User: A tryptophan sits on a helix at the heart of this site on the class D tetracycline repressor from Corynebacterium, and I have a 122-residue nanobody design against it.

Target: MQLTREDIITTAVKLLNTYGFADMTMRRIATTLGVVPGALYWHVANKQALIAEIAASFITHLDGASTLELVANLRKILLAHRDGAELVTAALSQADSPTWTHLTEKFAEALRETGADDSARRIAAETLVHLVLGTTVMDQNRAQLEALTKTSTDDDAAQSTSSSNEATLADSSLLQGAEIIIAGVRQFTP

Starting nanobody: EVQLVESGGGLVQPGGSLTLSCAASGFTFSENLFAWYRQAPGKKRELVAGIVTEGSTGYMDSVKGRFTISRDNAKNSVYLQMNSLRAEDTAVYYCARVIVSDDDEFNLVDSWGQGTLVTVSS

How do they meet?

Advisor: Every structure and binding change here is a computational prediction, not an observation. Numbering is sequential along each chain, with no antibody scheme. The target's Trp42 is surrounded by the binder's Leu47 in the framework, Ala35 in CDR1, Val52 in CDR2 and Val98 in CDR3. CDR3 also reaches target Pro37, Gly38, Tyr41 and Lys47.

User: Binder Phe106, in CDR3, only grazes target Tyr41, Ala45 and Asn46. Which way does Phe106 to Gln shift predicted affinity?

Advisor: Upward, by a lot. Gln106 rests against target Asn46. Binder Glu54 gains contact with target Val36 and binder Glu105 forms a salt bridge with target Lys47, though binder Asp104 leaves target Pro37. A flexible amide probably suits this polar edge better than a ring. This candidate becomes the incumbent, the design that further replacements build on.

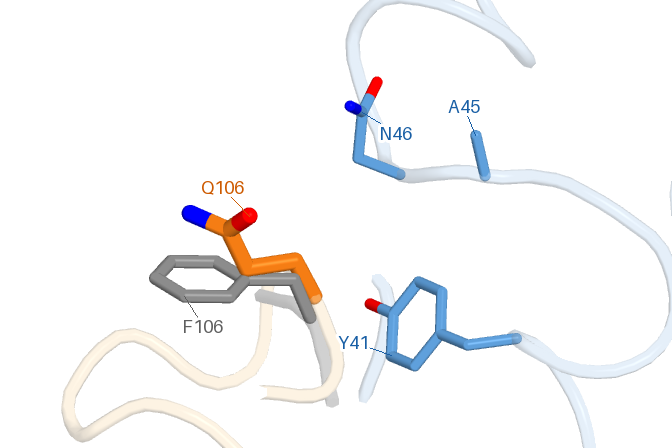
Phe106 to Gln, with the old side chain gray, the new one orange, and target Tyr41, Ala45 and Asn46 blue. Here and below, any dashes link polar atoms that lie close in one sampled model; the text follows the consensus of the predictions, so the two can differ.

User: In CDR2, Glu54 now lies against target Val36. Assume Glu54 to Tyr is introduced. Is binding predicted to drop?

Advisor: Yes, sharply. No reliable bound arrangement emerges, so contacts cannot explain it; the ring may be too bulky here.

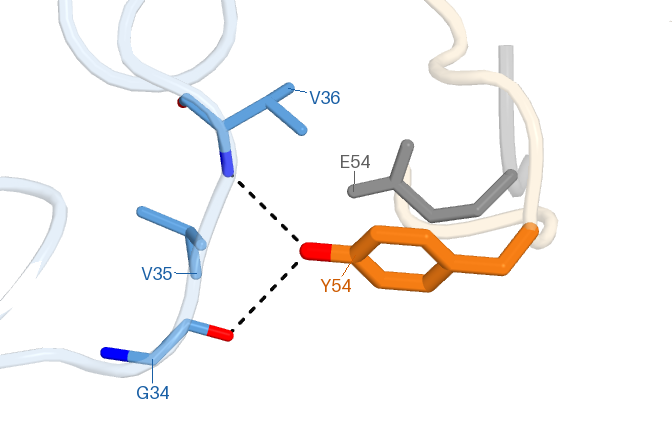
Glu54 to Tyr beside target Gly34, Val35 and Val36.

User: Gly50 in CDR2 just brushes target Trp42. What's the verdict on Gly50 to Glu?

Advisor: Unfavorable: much weaker predicted binding. The nanobody cannot be placed with confidence. Plausibly there is no room for a long, charged side chain beside the tryptophan.

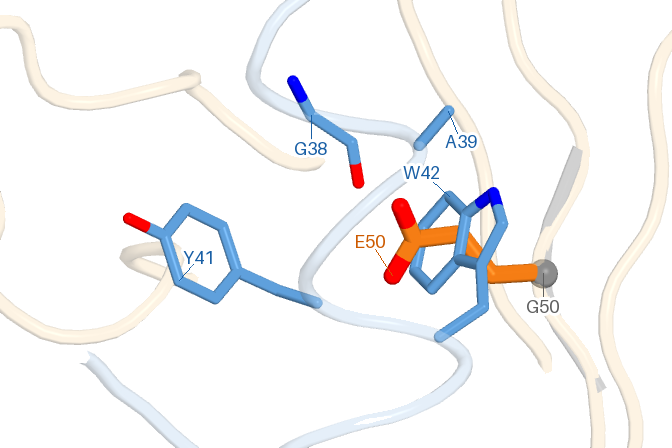
Gly50 to Glu, laid onto the earlier design's pose, with target Gly38, Ala39, Tyr41 and Trp42.

User: Binder Gln106 contacts target Asn46. Does Gln106 to Tyr weaken binding?

Advisor: Yes, the predicted loss is large. Like phenylalanine, tyrosine only skims target Tyr41, Ala45 and Asn46, suggesting that a ring fits poorly even with a polar hydroxyl.

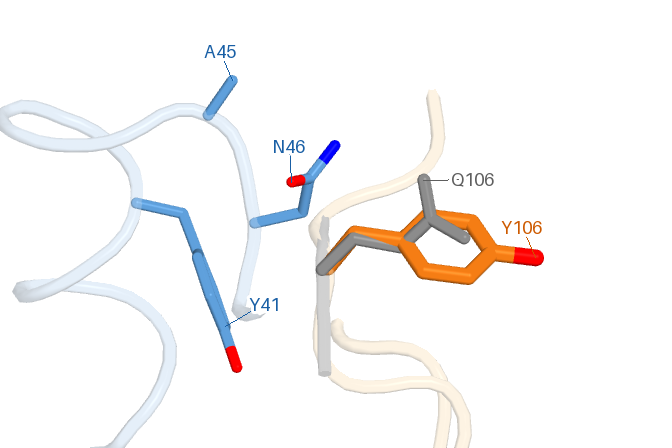
Gln106 to Tyr near target Tyr41, Ala45 and Asn46.

User: Val98 in CDR3 presses on target Trp42. Is binding worse or better with Val98 to Asp?

Advisor: Far worse, as modelled. The nanobody shifts, leaving its Asp98 in faint contact with target Pro37. Binder Ala35 loses target Trp42, binder Glu54 loses target Val36, and binder Asp104 loses a salt bridge it makes to target Arg27 in the incumbent. Burying a charge against the tryptophan is probably costly.

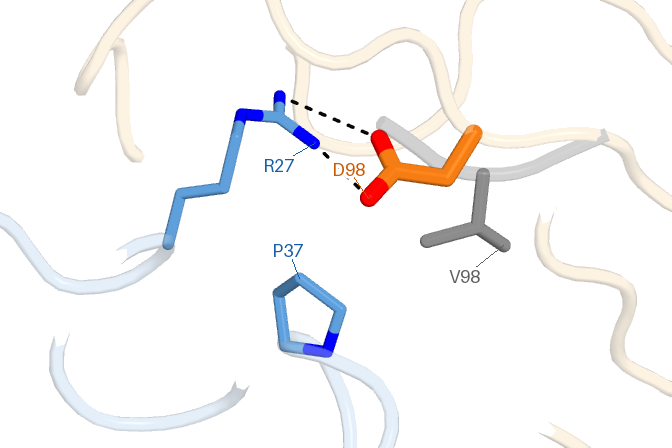
Val98 to Asp, with the old binder laid onto the new pose, near target Arg27 and Pro37.

User: Besides that salt bridge, Asp104 in CDR3 has a backbone hydrogen bond to target Tyr41. Is Asp104 to Ala a help, a hindrance or neither?

Advisor: A predicted help. Ala104 keeps the backbone bond and nestles against target Arg27, which gains a hydrogen bond from the backbone of binder Asp102. These contacts seem to outweigh the salt bridge, perhaps because exposed charge pairs compete with water. The new incumbent carries Ala104 and Gln106.

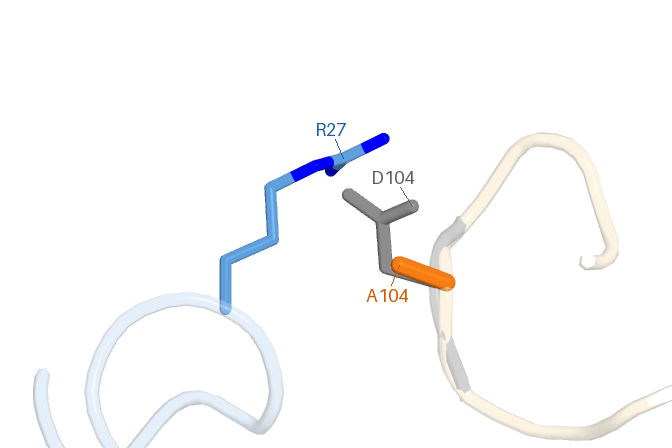
Asp104 to Ala beside target Arg27.

User: Binder Gln106 still touches target Asn46. Predict how Gln106 to Ile shifts affinity.

Advisor: Downward; affinity likely drops steeply. Isoleucine also touches target Asn46, so the contacts leave this unexplained. The missing amide may matter.

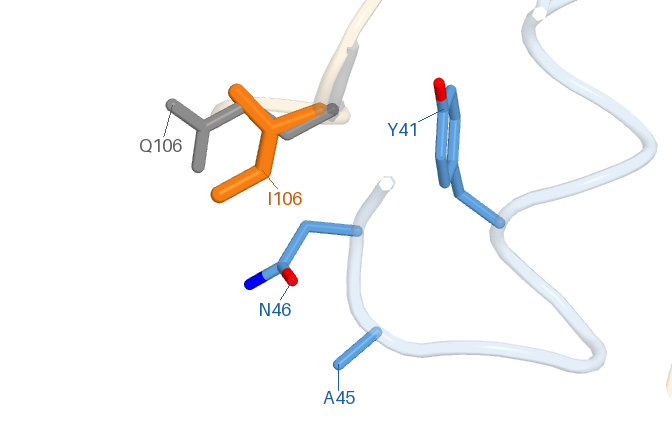
Gln106 to Ile near target Tyr41, Ala45 and Asn46.

User: Suppose that same neighbor of target Asn46 changes by Gln106 to Leu. Is binding predicted to drop?

Advisor: Yes, greatly. Leu106 keeps that contact and makes a backbone hydrogen bond to target Tyr41, but binder Asp102 loses its bond to target Arg27. The position seems to prefer a polar amide to hydrophobic bulk.

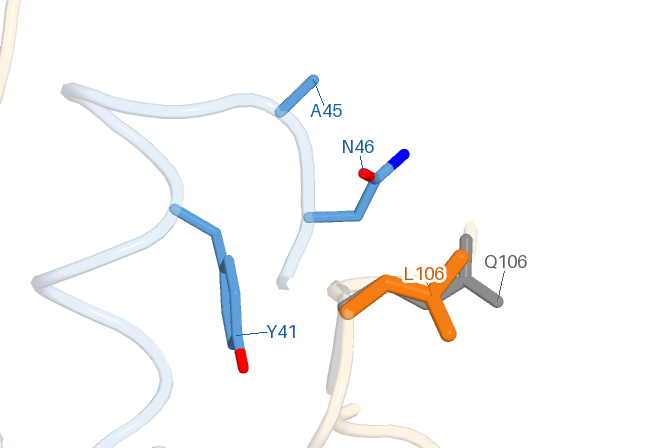
Gln106 to Leu near target Tyr41, Ala45 and Asn46.

User: Val52 in CDR2 sits against target Val36, Ala39 and Trp42. What's the verdict on Val52 to Gln?

Advisor: Unfavorable: far weaker computed binding. Gln52 retains those contacts and adds a hydrogen bond to the backbone of target Gly38, but binder Leu33 loses its contact with that glycine. The longer side chain may crowd the interface.

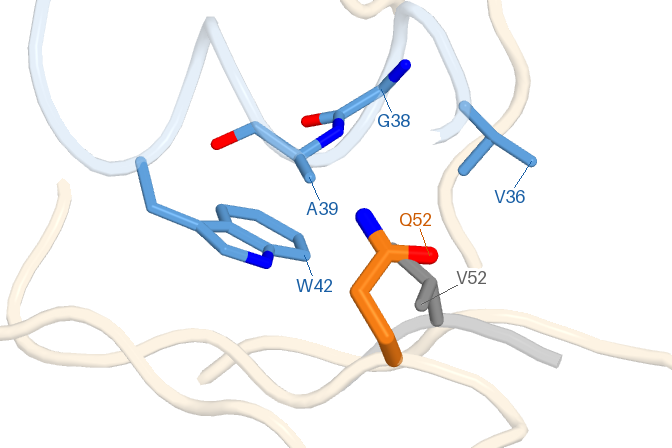
Val52 to Gln among target Val36, Gly38, Ala39 and Trp42.

User: From the same valine, with the same contacts, does Val52 to Ala weaken binding?

Advisor: No, it is predicted to strengthen it. Ala52 hardly reaches those target residues, but binder Leu33 now meets target Trp42, binder Glu54 hydrogen-bonds to the backbone of target Val36, and binder Ser56 touches target Met1. Binder Gln106 loses its contact with target Asn46. A smaller side chain probably lets its neighbors settle closer. Ala52 joins Ala104 and Gln106 in the incumbent.

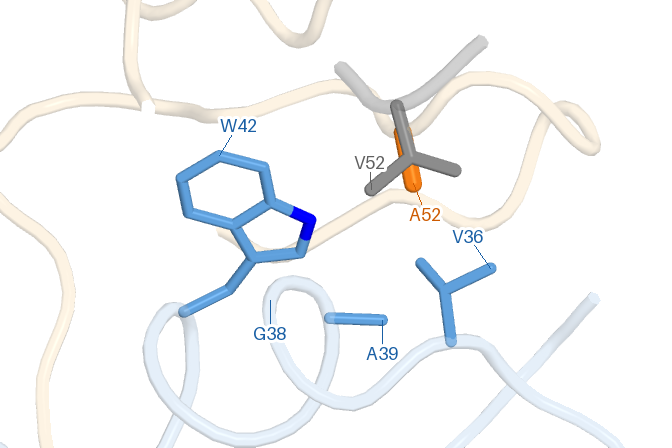
Val52 to Ala among target Val36, Gly38, Ala39 and Trp42.

User: Ala35 in CDR1 lies against target Trp42. Is binding worse or better with Ala35 to His?

Advisor: Much worse, by prediction. This candidate yields no dependable complex; an imidazole ring likely takes space the tryptophan needs.

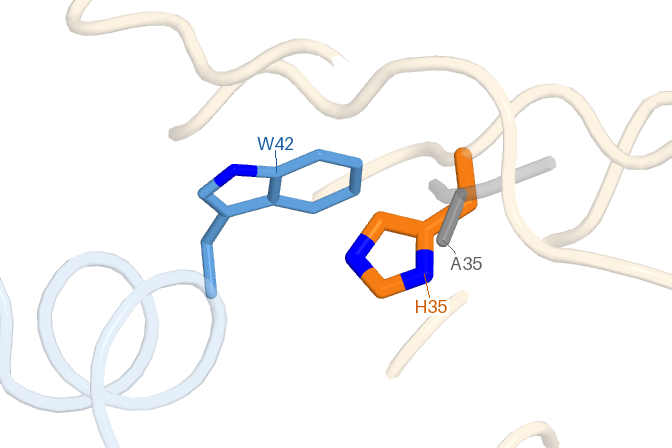
Ala35 to His beside target Trp42.

User: Binder Glu54 now contacts target Val35 and Val36, hydrogen-bonding to the latter's backbone. Is Glu54 to Gln a help, a hindrance or neither?

Advisor: A predicted hindrance. Gln54 only brushes target Gly34, Val35 and Val36, and binder Ser56 leaves target Met1. The carboxylate probably holds that backbone better than a neutral group can.

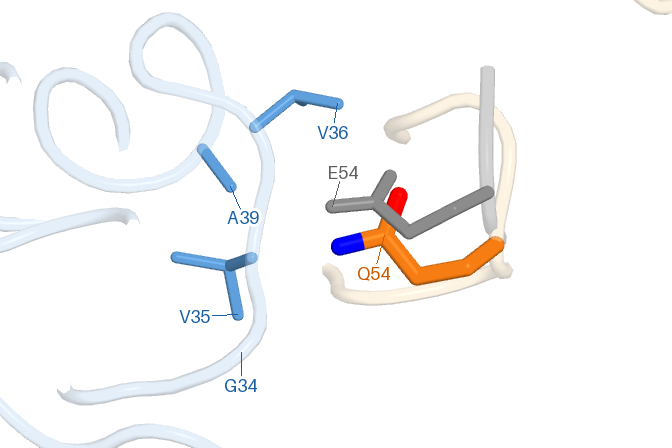
Glu54 to Gln near target Gly34, Val35, Val36 and Ala39.

User: Gly58 in CDR2 makes marginal contact with target Trp42 and His43. Which way does Gly58 to Asn move affinity?

Advisor: Downward; a large drop is expected. The binder's placement becomes uncertain, so I can only infer that a side chain crowds this spot.

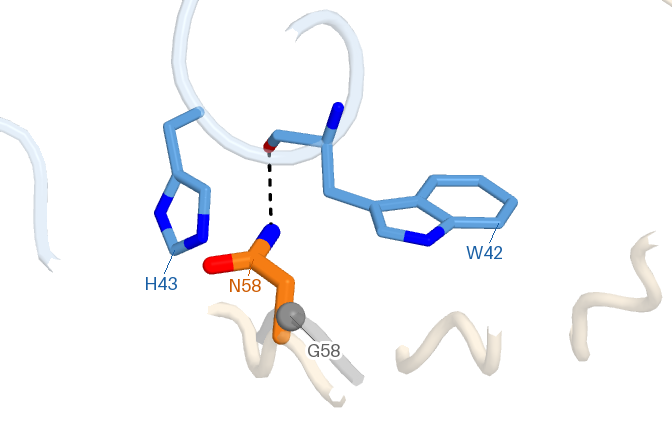
Gly58 to Asn beside target Trp42 and His43.

User: Back at the alanine against target Trp42, assume Ala35 to Thr. Is binding predicted to drop?

Advisor: Yes, it is. Thr35 still touches target Trp42, and binder Ala52 gains contact with that ring, but binder Val98 loses it and binder Ser56 loses target Met1. The added bulk seems to disturb the surrounding fit.

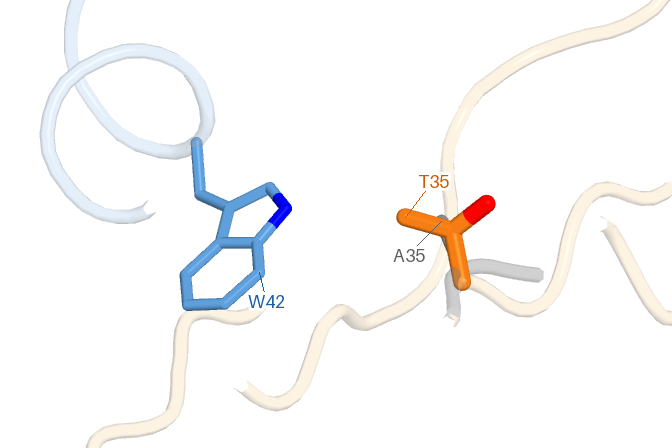
Ala35 to Thr beside target Trp42.

User: And the verdict on Ala35 to Val, at that same tryptophan contact?

Advisor: Unfavorable: much weaker predicted binding. The valine keeps the contact, while binder Ser56 again loses target Met1. Size is the likely problem, though the contacts do not explain why valine fares worse than threonine.

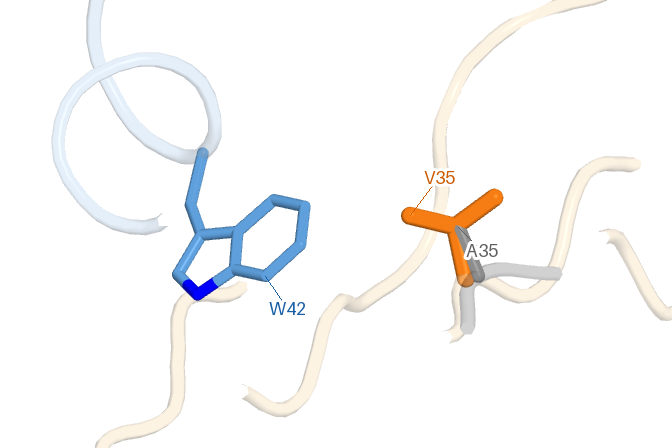
Ala35 to Val beside target Trp42.

User: Binder Gly58 still scarcely meets target Trp42 and His43. Does Gly58 to Met weaken binding?

Advisor: Yes, severely in the prediction, with no trustworthy bound structure. Since polar and hydrophobic replacements both suffer, lack of space is a plausible cause.

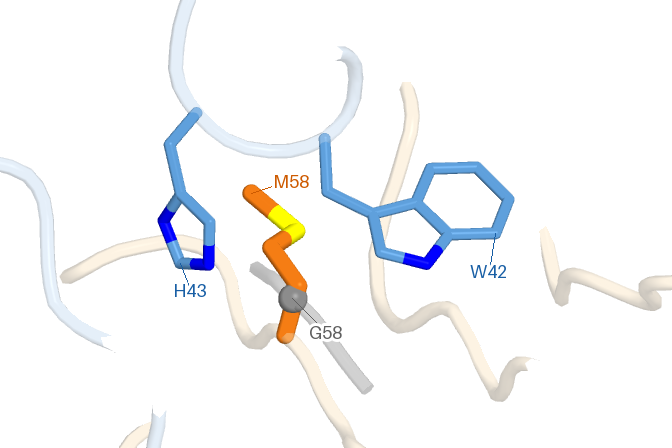
Gly58 to Met beside target Trp42 and His43.

User: Binder Val98 leans on target Trp42. Is binding worse or better with Val98 to Ala?

Advisor: Far worse, as computed. Ala98 hardly reaches the ring. Binder Ala52 gains target Ala39, but binder Ser56 loses target Met1 and binder Asp102 loses its bond to target Arg27. This position apparently needs valine's nonpolar bulk.

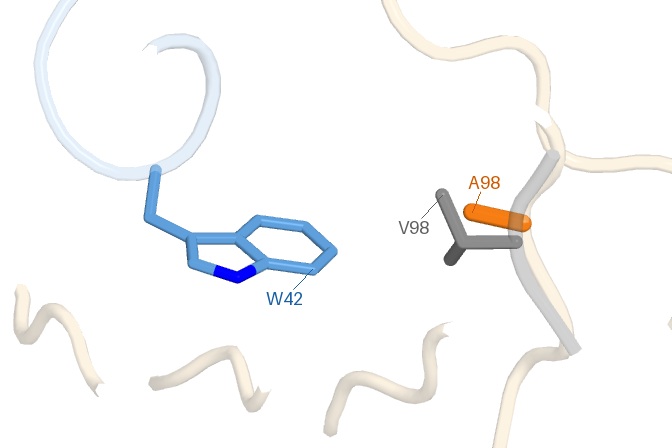
Val98 to Ala beside target Trp42.

User: Which candidate is best overall?

Advisor: The one combining Val52 to Ala, Asp104 to Ala and Phe106 to Gln. It is predicted to bind far better than the start, with a confidently modelled interface.

Final nanobody: EVQLVESGGGLVQPGGSLTLSCAASGFTFSENLFAWYRQAPGKKRELVAGIATEGSTGYMDSVKGRFTISRDNAKNSVYLQMNSLRAEDTAVYYCARVIVSDDAEQNLVDSWGQGTLVTVSS

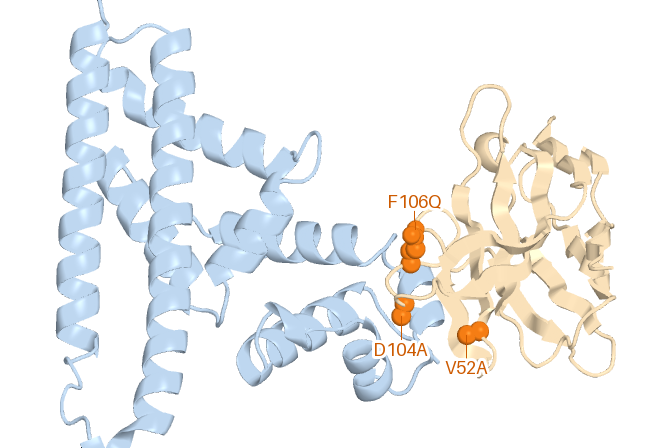
The whole final complex, with the target pale blue, the binder pale orange, and side chains that differ from the start as orange spheres.

User: So what does this target want from a binder?

Advisor: The predictions favor a snug nonpolar pocket for target Trp42, formed by binder Leu33, Ala35, Leu47 and Val98. Among the residues tried, they prefer valine at binder position 98, alanine at 35 and 52, and glycine at 50 and 58.

Around that pocket, they favor binder Glu54 holding the backbone of target Val36, a small Ala104 against target Arg27, and polar Gln106 near target Asn46. Binder Glu105 pairs with target Lys47 and binder Asn107 bonds to the backbone of target Gly38, although no replacement tests either.

The predictions argue against charge or extra bulk beside the tryptophan, shrinking binder Val98, removing the carboxylate of binder Glu54, and aromatic or hydrophobic side chains at binder position 106.